# Fitting a helical minibinder to an HNH endonuclease

A leucine on a short helical turn, flanked by an arginine and a nearby aspartate, brings hydrophobic and charged surfaces together on this gammaproteobacterial HNH endonuclease. A 79-residue minibinder is modelled across that spot and a neighbouring helix. All structures and outcomes here are computed predictions, untested by experiment.

Target: MINEPTTQKIKRPTSKKTLNELREIATSQTSEKLELKEKLQVIQYRSEAIKIYTKKRSKGYCEGCNEPAPFNTKSGPYLEVHHLTRLADGGADTPENVIALCPTCHRRVHYSTDKNTYNLTLINKAKDIEIKLQHTLDN

Starting binder: PSAEVVAETEETMDNMSDDALVQFIHTLDTNPETFMLAKAMGLLGALKRVRRRLRRRMSRDDFRRLLRHYKRVVRRLRQ

Backbone model:
């Protein structure tokens, strides 16, 4: 459910939410009875939730190369969120389909001669990260 | 739908992130209810602006993949 349905400002999830709360927002199903404006706001809200989730999960480290983010911003360590199955191909905003990357790794996965092989390694890294995280949360 | 509702919806689209707009285009291609709402509002012009924005911001490969879905949506909107 969207808390702020105004058209001037789309509500954004806060970083105070837990990983579980952000995961549930990102993967939530949308009621088919919503008007179009509200459906758009839900799409945006979920898209923001998965980005915050991914950066929070990374704890300030690039999940591709394991180096610290190259610099900080007012919102925290600078990392970029990459979708392992591209949104343009119908990829989902799910925890298993996202990874936090430094700009160098992010450019590598889009433009390098080994981009497809590198993306496969990132798919495996994201799976491993989520498996380990789920074990920790269950404890 | 009223002109005010259409204008508010277009403003919402203008304030959405690129990733959310890509998801919206896929939703229009795959969800009949959402498609019919967009058709009733006459959003073709807004969608053309979204296409131009995304062309400048997405990689060539990602944009080409999105364009297949976009073209199906636009074709259906004109029917």
């Amino acid at each position: 459910m969207i808390n702020e349905p105004t058209t001037q400002k789309i509500k954004r999830p806060t970083s105070k939410k837990t990983l579980n709360e952000l995961r549930e927002i990102a993967t939530s199903q949308t009621s088919e009875k919503l008007e179009l404006k509200e459906k758009l706001q839900v799409i945006q809200y979920r898209s923001e939730a998965i980005k915050i989730y991914t950066k929070k999960r990374s704890k300030g480290y690039c999940e591709g190369c394991n180096e610290p983010a190259p610099f900080n911003t007012k919102s925290g360590p600078y990392l970029e969120v990459h979708h392992l199955t591209r949104l343009a191909d119908g990829g989902a905003d799910t925890p298993e389909n996202v990874i936090a990357l430094c700009p160098t790794c992010h450019r590598r996965v889009h433009y390098s001669t080994d981009k497809n092989t590198y993306n496969l390694t990132l798919i495996n890294k994201a799976k491993d990260i989520e498996i380990k995280l789920q074990h920790t949360l269950d404890n | 739908p009223s002109a005010e509702v259409v204008a508010e919806t277009e403003e919402t689209m203008d304030n959405m992130s690129d990733d959310a707009l890509v998801q919206f285009i896929h939703t229009l291609d795959t969800n009949p209810e959402t498609f019919m709402l967009a058709k009733a509002m006459g959003l073709l012009g807004a969608l053309k602006r979204v296409r131009r924005r995304l062309r400048r911001r997405m990689s060539r490969d990602d944009f080409r993949r999105l364009l297949r879905h976009y073209k199906r949506v636009v074709r259906r909107l004109r029917q």

Each variant makes one or more replacements in the incumbent, the best binder so far, and is compared with it.

## 1. T34H

Binder T34, in helix 3, grazes target L36 and K39. Histidine here is predicted to impair binding severely. The complex cannot be modelled reliably; perhaps the ring needs more room than threonine leaves.

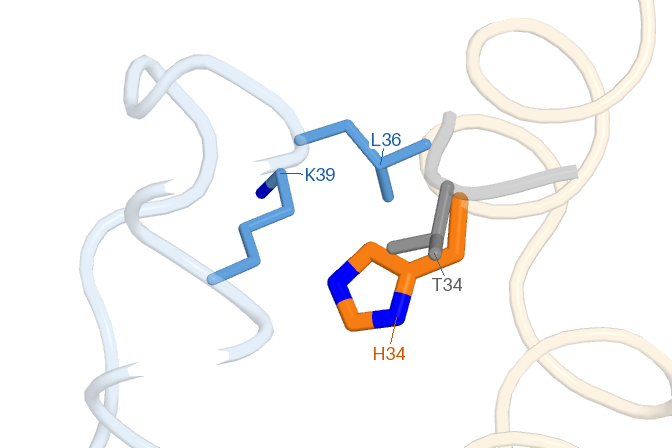
T34H overlaid on the incumbent's pose near target L36 and K39, with the old side chain gray, the new one orange and target residues blue. Only one of the repeated predictions is pictured each time, with dashes for its possible hydrogen bonds; only those that persist from model to model count as bonds in the text.

## 2. E33H

Binder E33 lies against target E32, pairing like charges. Histidine removes that apparent repulsion, yet is expected to hurt badly. No dependable pose emerges to explain why.

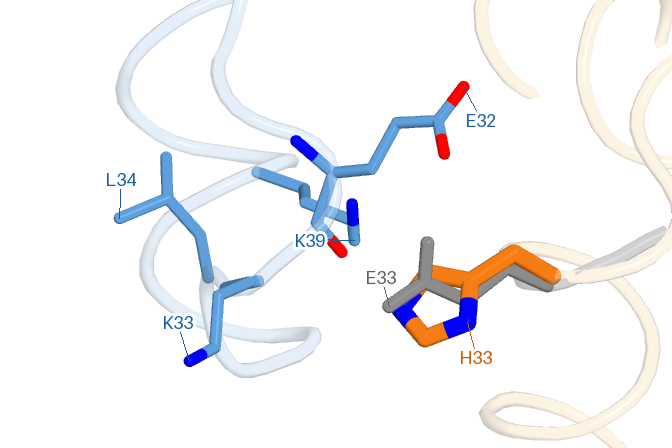
E33H overlaid on the incumbent's pose, with target E32, K33, L34 and K39.

## 3. M16F/A20N/D62Y

Binder M16 touches target L40 and I43, binder A20 sits against target I43 and Q44, and binder D62 forms a salt bridge with target R86. The combination is expected to reduce affinity.

F16 keeps the hydrophobic contacts, while N20 and Y62 hydrogen-bond to target S47 and the A88 backbone, respectively. Binder E33 gains a salt bridge to target K39. However, the R86 bridge disappears, as do the hydrogen bonds from binder S17 to target Q44, and these losses may outweigh the gains.

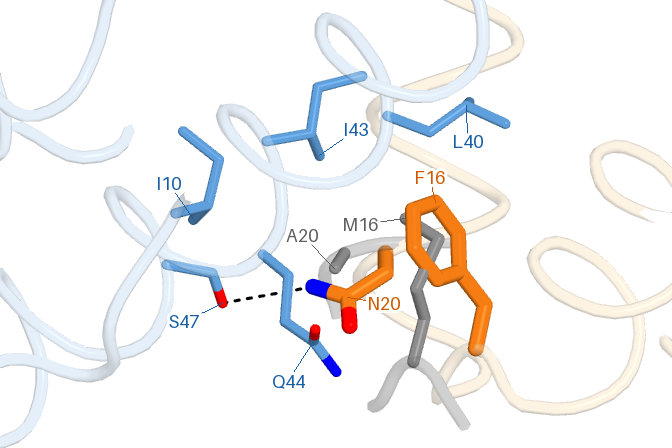
M16F and A20N beside target L40, I43, Q44 and S47.

## 4. E33M

Methionine takes the place of the binder glutamate next to target E32. It is predicted to impair binding greatly. The placement becomes uncertain, so a flexible, nonpolar chain does no better than histidine.

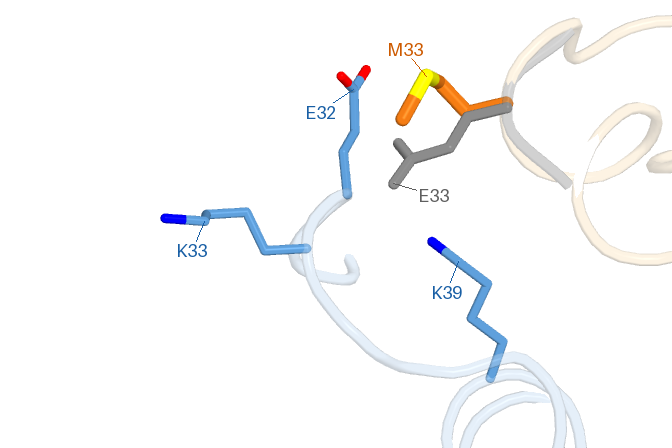
E33M overlaid on the incumbent's pose, with target E32, K33 and K39.

## 5. E33R

Arginine reverses the binder's charge opposite target E32 and could pair with it. The replacement is expected to reduce affinity sharply, again leaving no credible pose. Histidine, methionine and arginine all remove an acid, which suggests that attraction to nearby target K39 matters more than repulsion from E32.

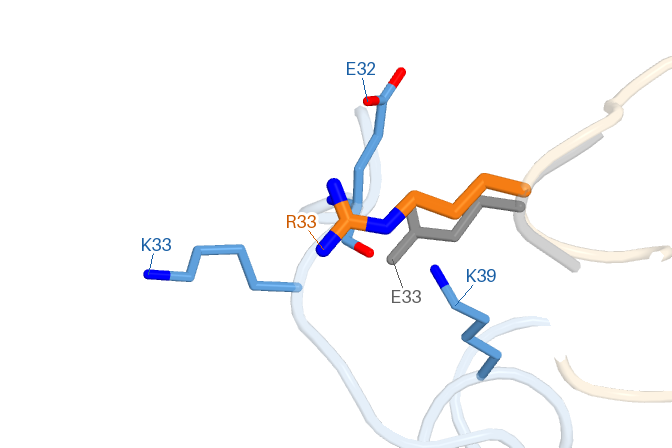
E33R overlaid on the incumbent's pose, with target E32, K33 and K39.

## 6. H26N

Binder H26, in helix 2, hydrogen-bonds to the backbone of target L87 and A88 and leans on A88 through G90. Asparagine is expected to hurt considerably. The binder has no settled position, possibly because the smaller amide cannot match the ring's reach and surface.

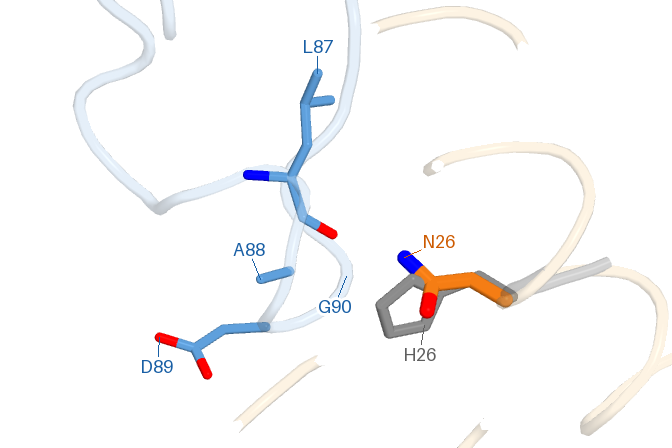
H26N overlaid on the incumbent's pose, with target L87, A88, D89 and G90.

## 7. E8P/E11L/D61E

Binder E8 and D61 form salt bridges with target K37 and K115, respectively, while binder E11 has no stable partner. Together the replacements are predicted to impair binding severely, and the pose is unreliable. Proline could both remove a bridge and disrupt helix 1, though its effect is not isolated.

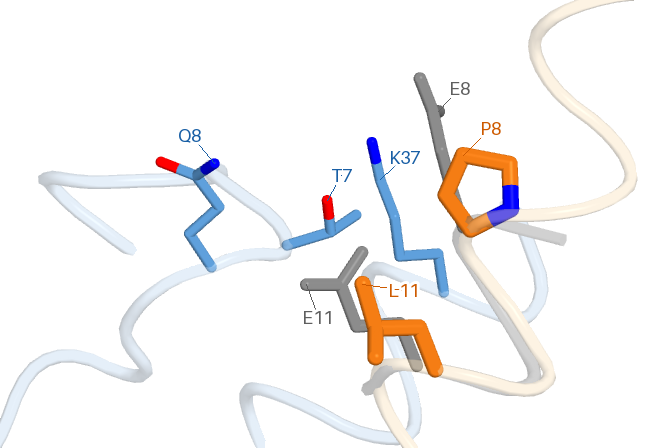
E8P and E11L overlaid on the incumbent's pose, with target T7, Q8 and K37.

## 8. L37M

Binder L37, in helix 3, rests on target L36 and K39. Methionine is predicted to improve binding, and this variant becomes the incumbent.

M37 touches the same residues, while the bridge between binder D61 and target K115 drops away. The contacts do not explain the gain, though an unbranched chain may fit more easily along the leucine and the lysine's hydrocarbon stem.

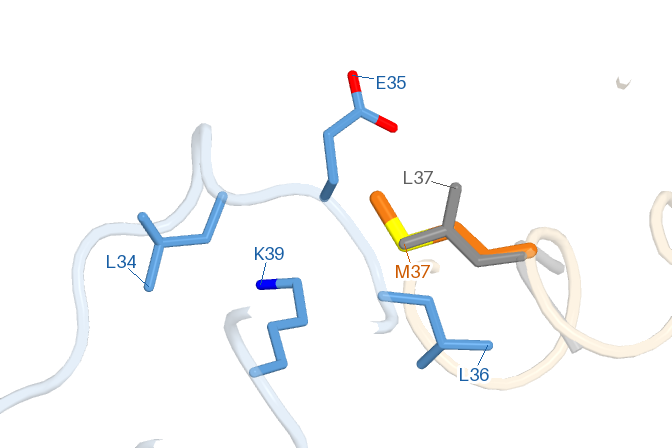
L37M beside target L34, E35, L36 and K39.

## 9. E11L/D19I/M41G

Binder E11 brushes target T7, binder D19 touches target L87 and forms a salt bridge with K51, and binder M41 covers target L36. This set is expected to hurt.

L11 only skims target Q8, I19 contacts target H83 instead, and G41 has no lasting contact. Binder M13 and L43 now reach target L40 and L36, respectively, but apparently cannot make up for the lost bridge and methionine.

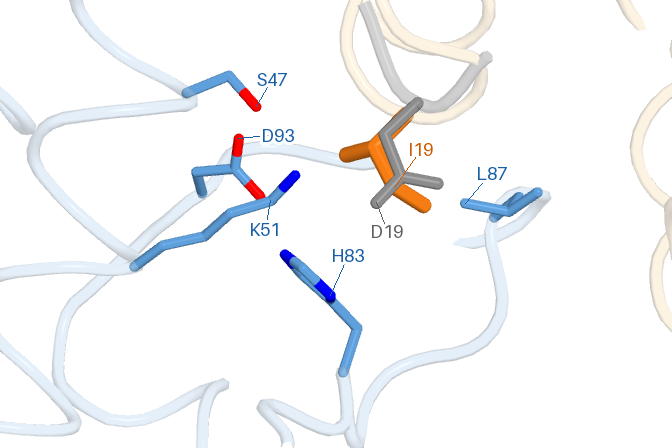
D19I with target S47, K51, H83, L87 and D93.

## 10. S17G

Binder S17, in the loop after helix 1, hydrogen-bonds to target Q44 through both backbone and side chain. Glycine is expected to reduce affinity substantially.

The backbone bond survives, but binder T12 loses target I10, and binder M16 shifts from target I43 toward Q44. The hydroxyl probably both grips the target and steadies the loop.

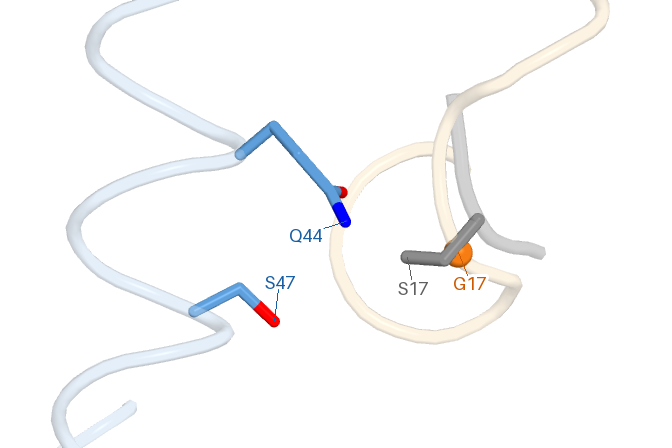
S17G beside target Q44 and S47.

## 11. T9D/F24Y/R65V

Binder T9 touches target L36, binder F24 lies across target L36, L40 and I43, and binder R65 forms a salt bridge with target D89. A large loss of affinity is predicted, with no trustworthy pose. Adding polar groups at the hydrophobic patch and removing the bridge are both plausible causes.

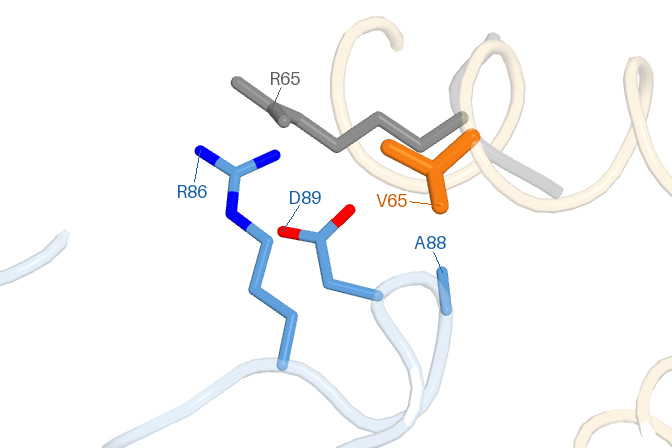
R65V overlaid on the incumbent's pose, with target R86, A88 and D89.

## 12. E8Q

Glutamine keeps the shape of binder E8, the salt-bridge partner of target K37, without its charge. It is expected to hurt badly. The docking becomes uncertain, suggesting that the charge itself helps locate helix 1.

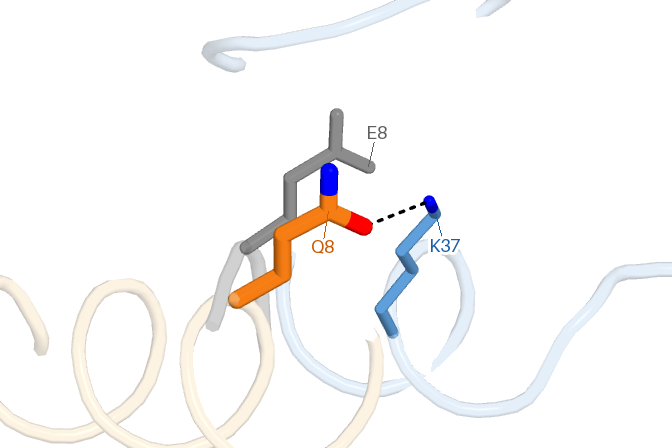
E8Q beside target K37.

## 13. T12V

Binder T12 contacts target I10, K37 and L40. Valine is expected to leave affinity essentially unchanged, so the incumbent stays. V12 keeps target K37 and L40 and trades I10 for Q41, implying that the hydroxyl is dispensable.

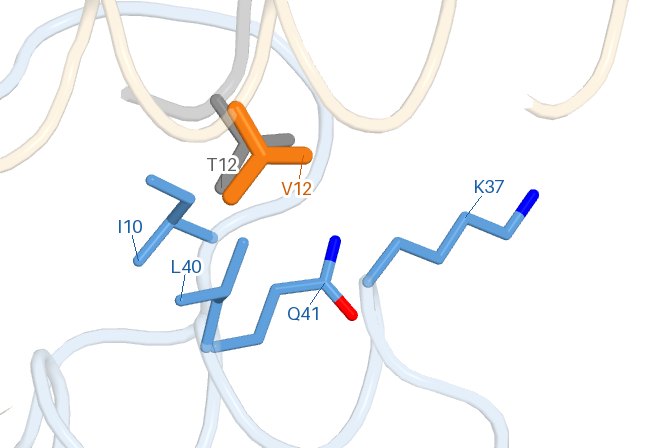
T12V among target I10, K37, L40 and Q41.

## 14. M16R

Binder M16 lies on the hydrophobic pair of target L40 and I43. Arginine is predicted to impair binding drastically. No convincing complex forms in the model, plausibly because this surface offers nothing to offset a buried charge.

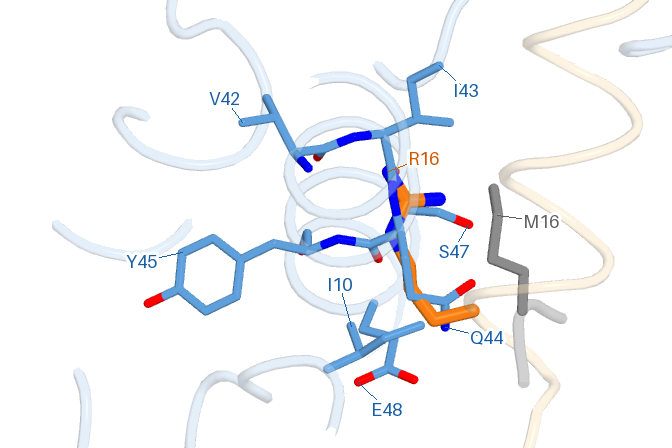
M16R overlaid on the incumbent's pose, with target I10, I43, Q44, S47 and E48.

## 15. T9S

Serine removes a methyl group from binder T9, which touches target L36. Small as it is, the replacement is expected to reduce affinity greatly. The pose is too uncertain to interpret, but the methyl may supply needed hydrophobic contact.

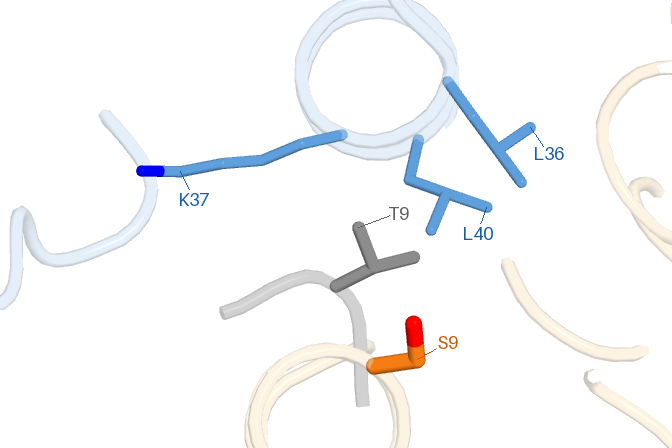
T9S overlaid on the incumbent's pose, with target L36, K37 and L40.

## 16. T12V/D61R/H69K

Binder T12 touches target I10, K37 and L40. In helix 5, binder D61 skims target R86 and K115, and binder H69 grazes target A88. The combination is expected to enhance affinity, and all three replacements pass into the new incumbent.

V12 again trades target I10 for Q41. R61 forms a salt bridge with target D89, despite lying against the like-charged R86, while K69 stays peripheral. Binder R65 leaves target R86, and binder D62 gains target A88. Since T12V alone is neutral, the helix 5 replacements probably supply the benefit, though they are not tested separately.

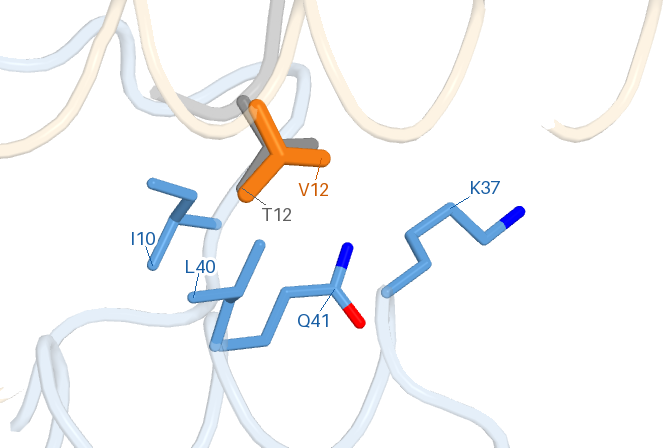
T12V among target I10, K37, L40 and Q41.

## 17. D19V/A20L/R65F

Binder D19 and R65 form salt bridges with target K51 and D89, respectively, and binder A20 nestles against target I43 and Q44. These hydrophobic replacements are expected to hurt severely, and the placement is unresolved. Lost charge pairing, crowding at position 20, or both could be responsible.

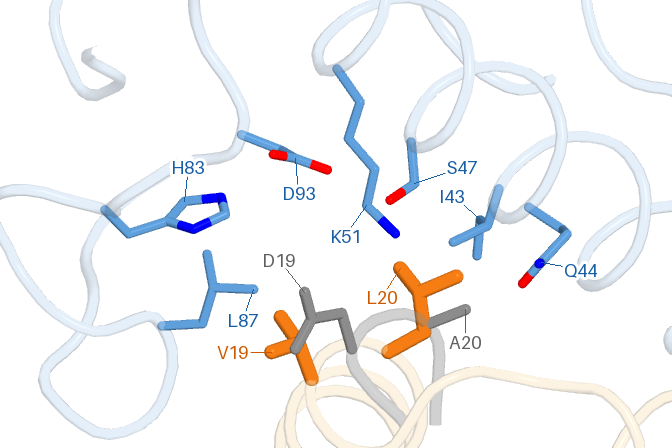
A20L and D19V with target I43, Q44, K51 and L87.

## 18. N15A/V22A/H26D

Binder V22 rests on target L87, while binder N15 and H26 only brush target I10 and G90 in this incumbent. The variant is predicted to impair binding heavily. Without a dependable pose, one can only suspect thinner cover over target L87 or a new acid near target D89.

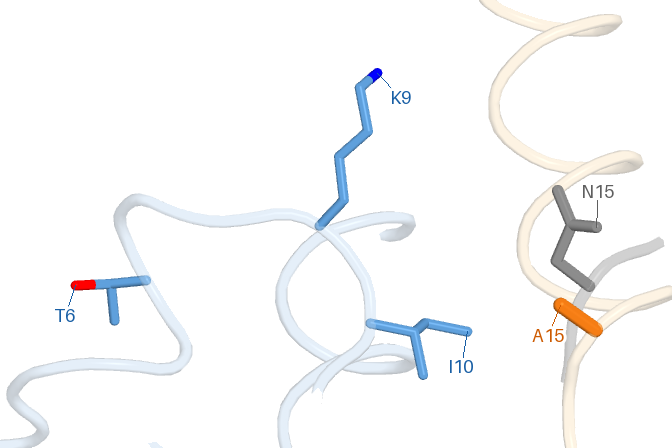
N15A near target T6, K9 and I10.

## 19. T9Q/M37E/R61D

Binder T9 touches target L36, binder M37 spans target E35, L36 and K39, and binder R61 pairs with target D89. The replacements are expected to reduce affinity, so the incumbent stands.

Q9 moves to target K37, while E37 and D61 form salt bridges with target K39 and R86, respectively. Binder D62 and R65 lose target A88. The new bridges seem a poor exchange for hydrophobic contact with target L36 and the link to D89.

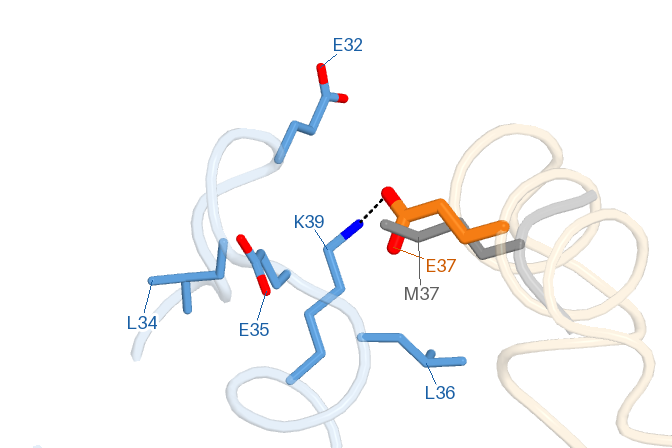
M37E beside target E32, E35, L36 and K39.

## What the target wants

The best design is variant 16, which carries T12V/L37M/D61R/H69K and is predicted to bind far better than the start, with a confidently modelled interface.

Final binder: PSAEVVAETEEVMDNMSDDALVQFIHTLDTNPETFMMAKAMGLLGALKRVRRRLRRRMSRRDFRRLLRKYKRVVRRLRQ

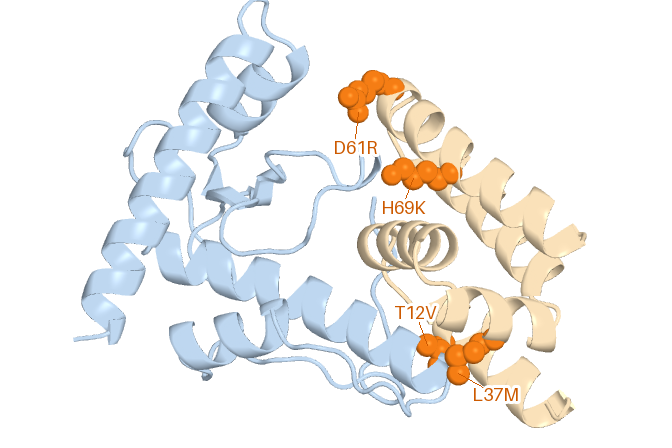
The final complex, with the target pale blue, the binder pale orange and side chains that differ from the start as orange spheres.

The predictions favor hydrophobic cover over target L36, L40 and I43, supplied by binder T9, V12, M13, M16, A20, F24, M37 and M41. Methionine is preferred to leucine at binder position 37, and threonine or valine serves at 12. Binder V22 and Q23 cover target L87, and binder S17 offers its hydroxyl to target Q44.

Around these patches the models favor complementary charges: binder E8, D19 and D62 face target K37, K51 and R86, respectively, and binder R61 and R65 face target D89. Apart from E8, the evidence for these comes from combined replacements.

The predictions argue against neutralizing binder E8, shrinking T9 or S17, or putting charge on the hydrophobic patch. They also favor retaining binder H26, E33 and T34: none is a firm contact in the final model, yet every single replacement tried there is expected to hurt greatly.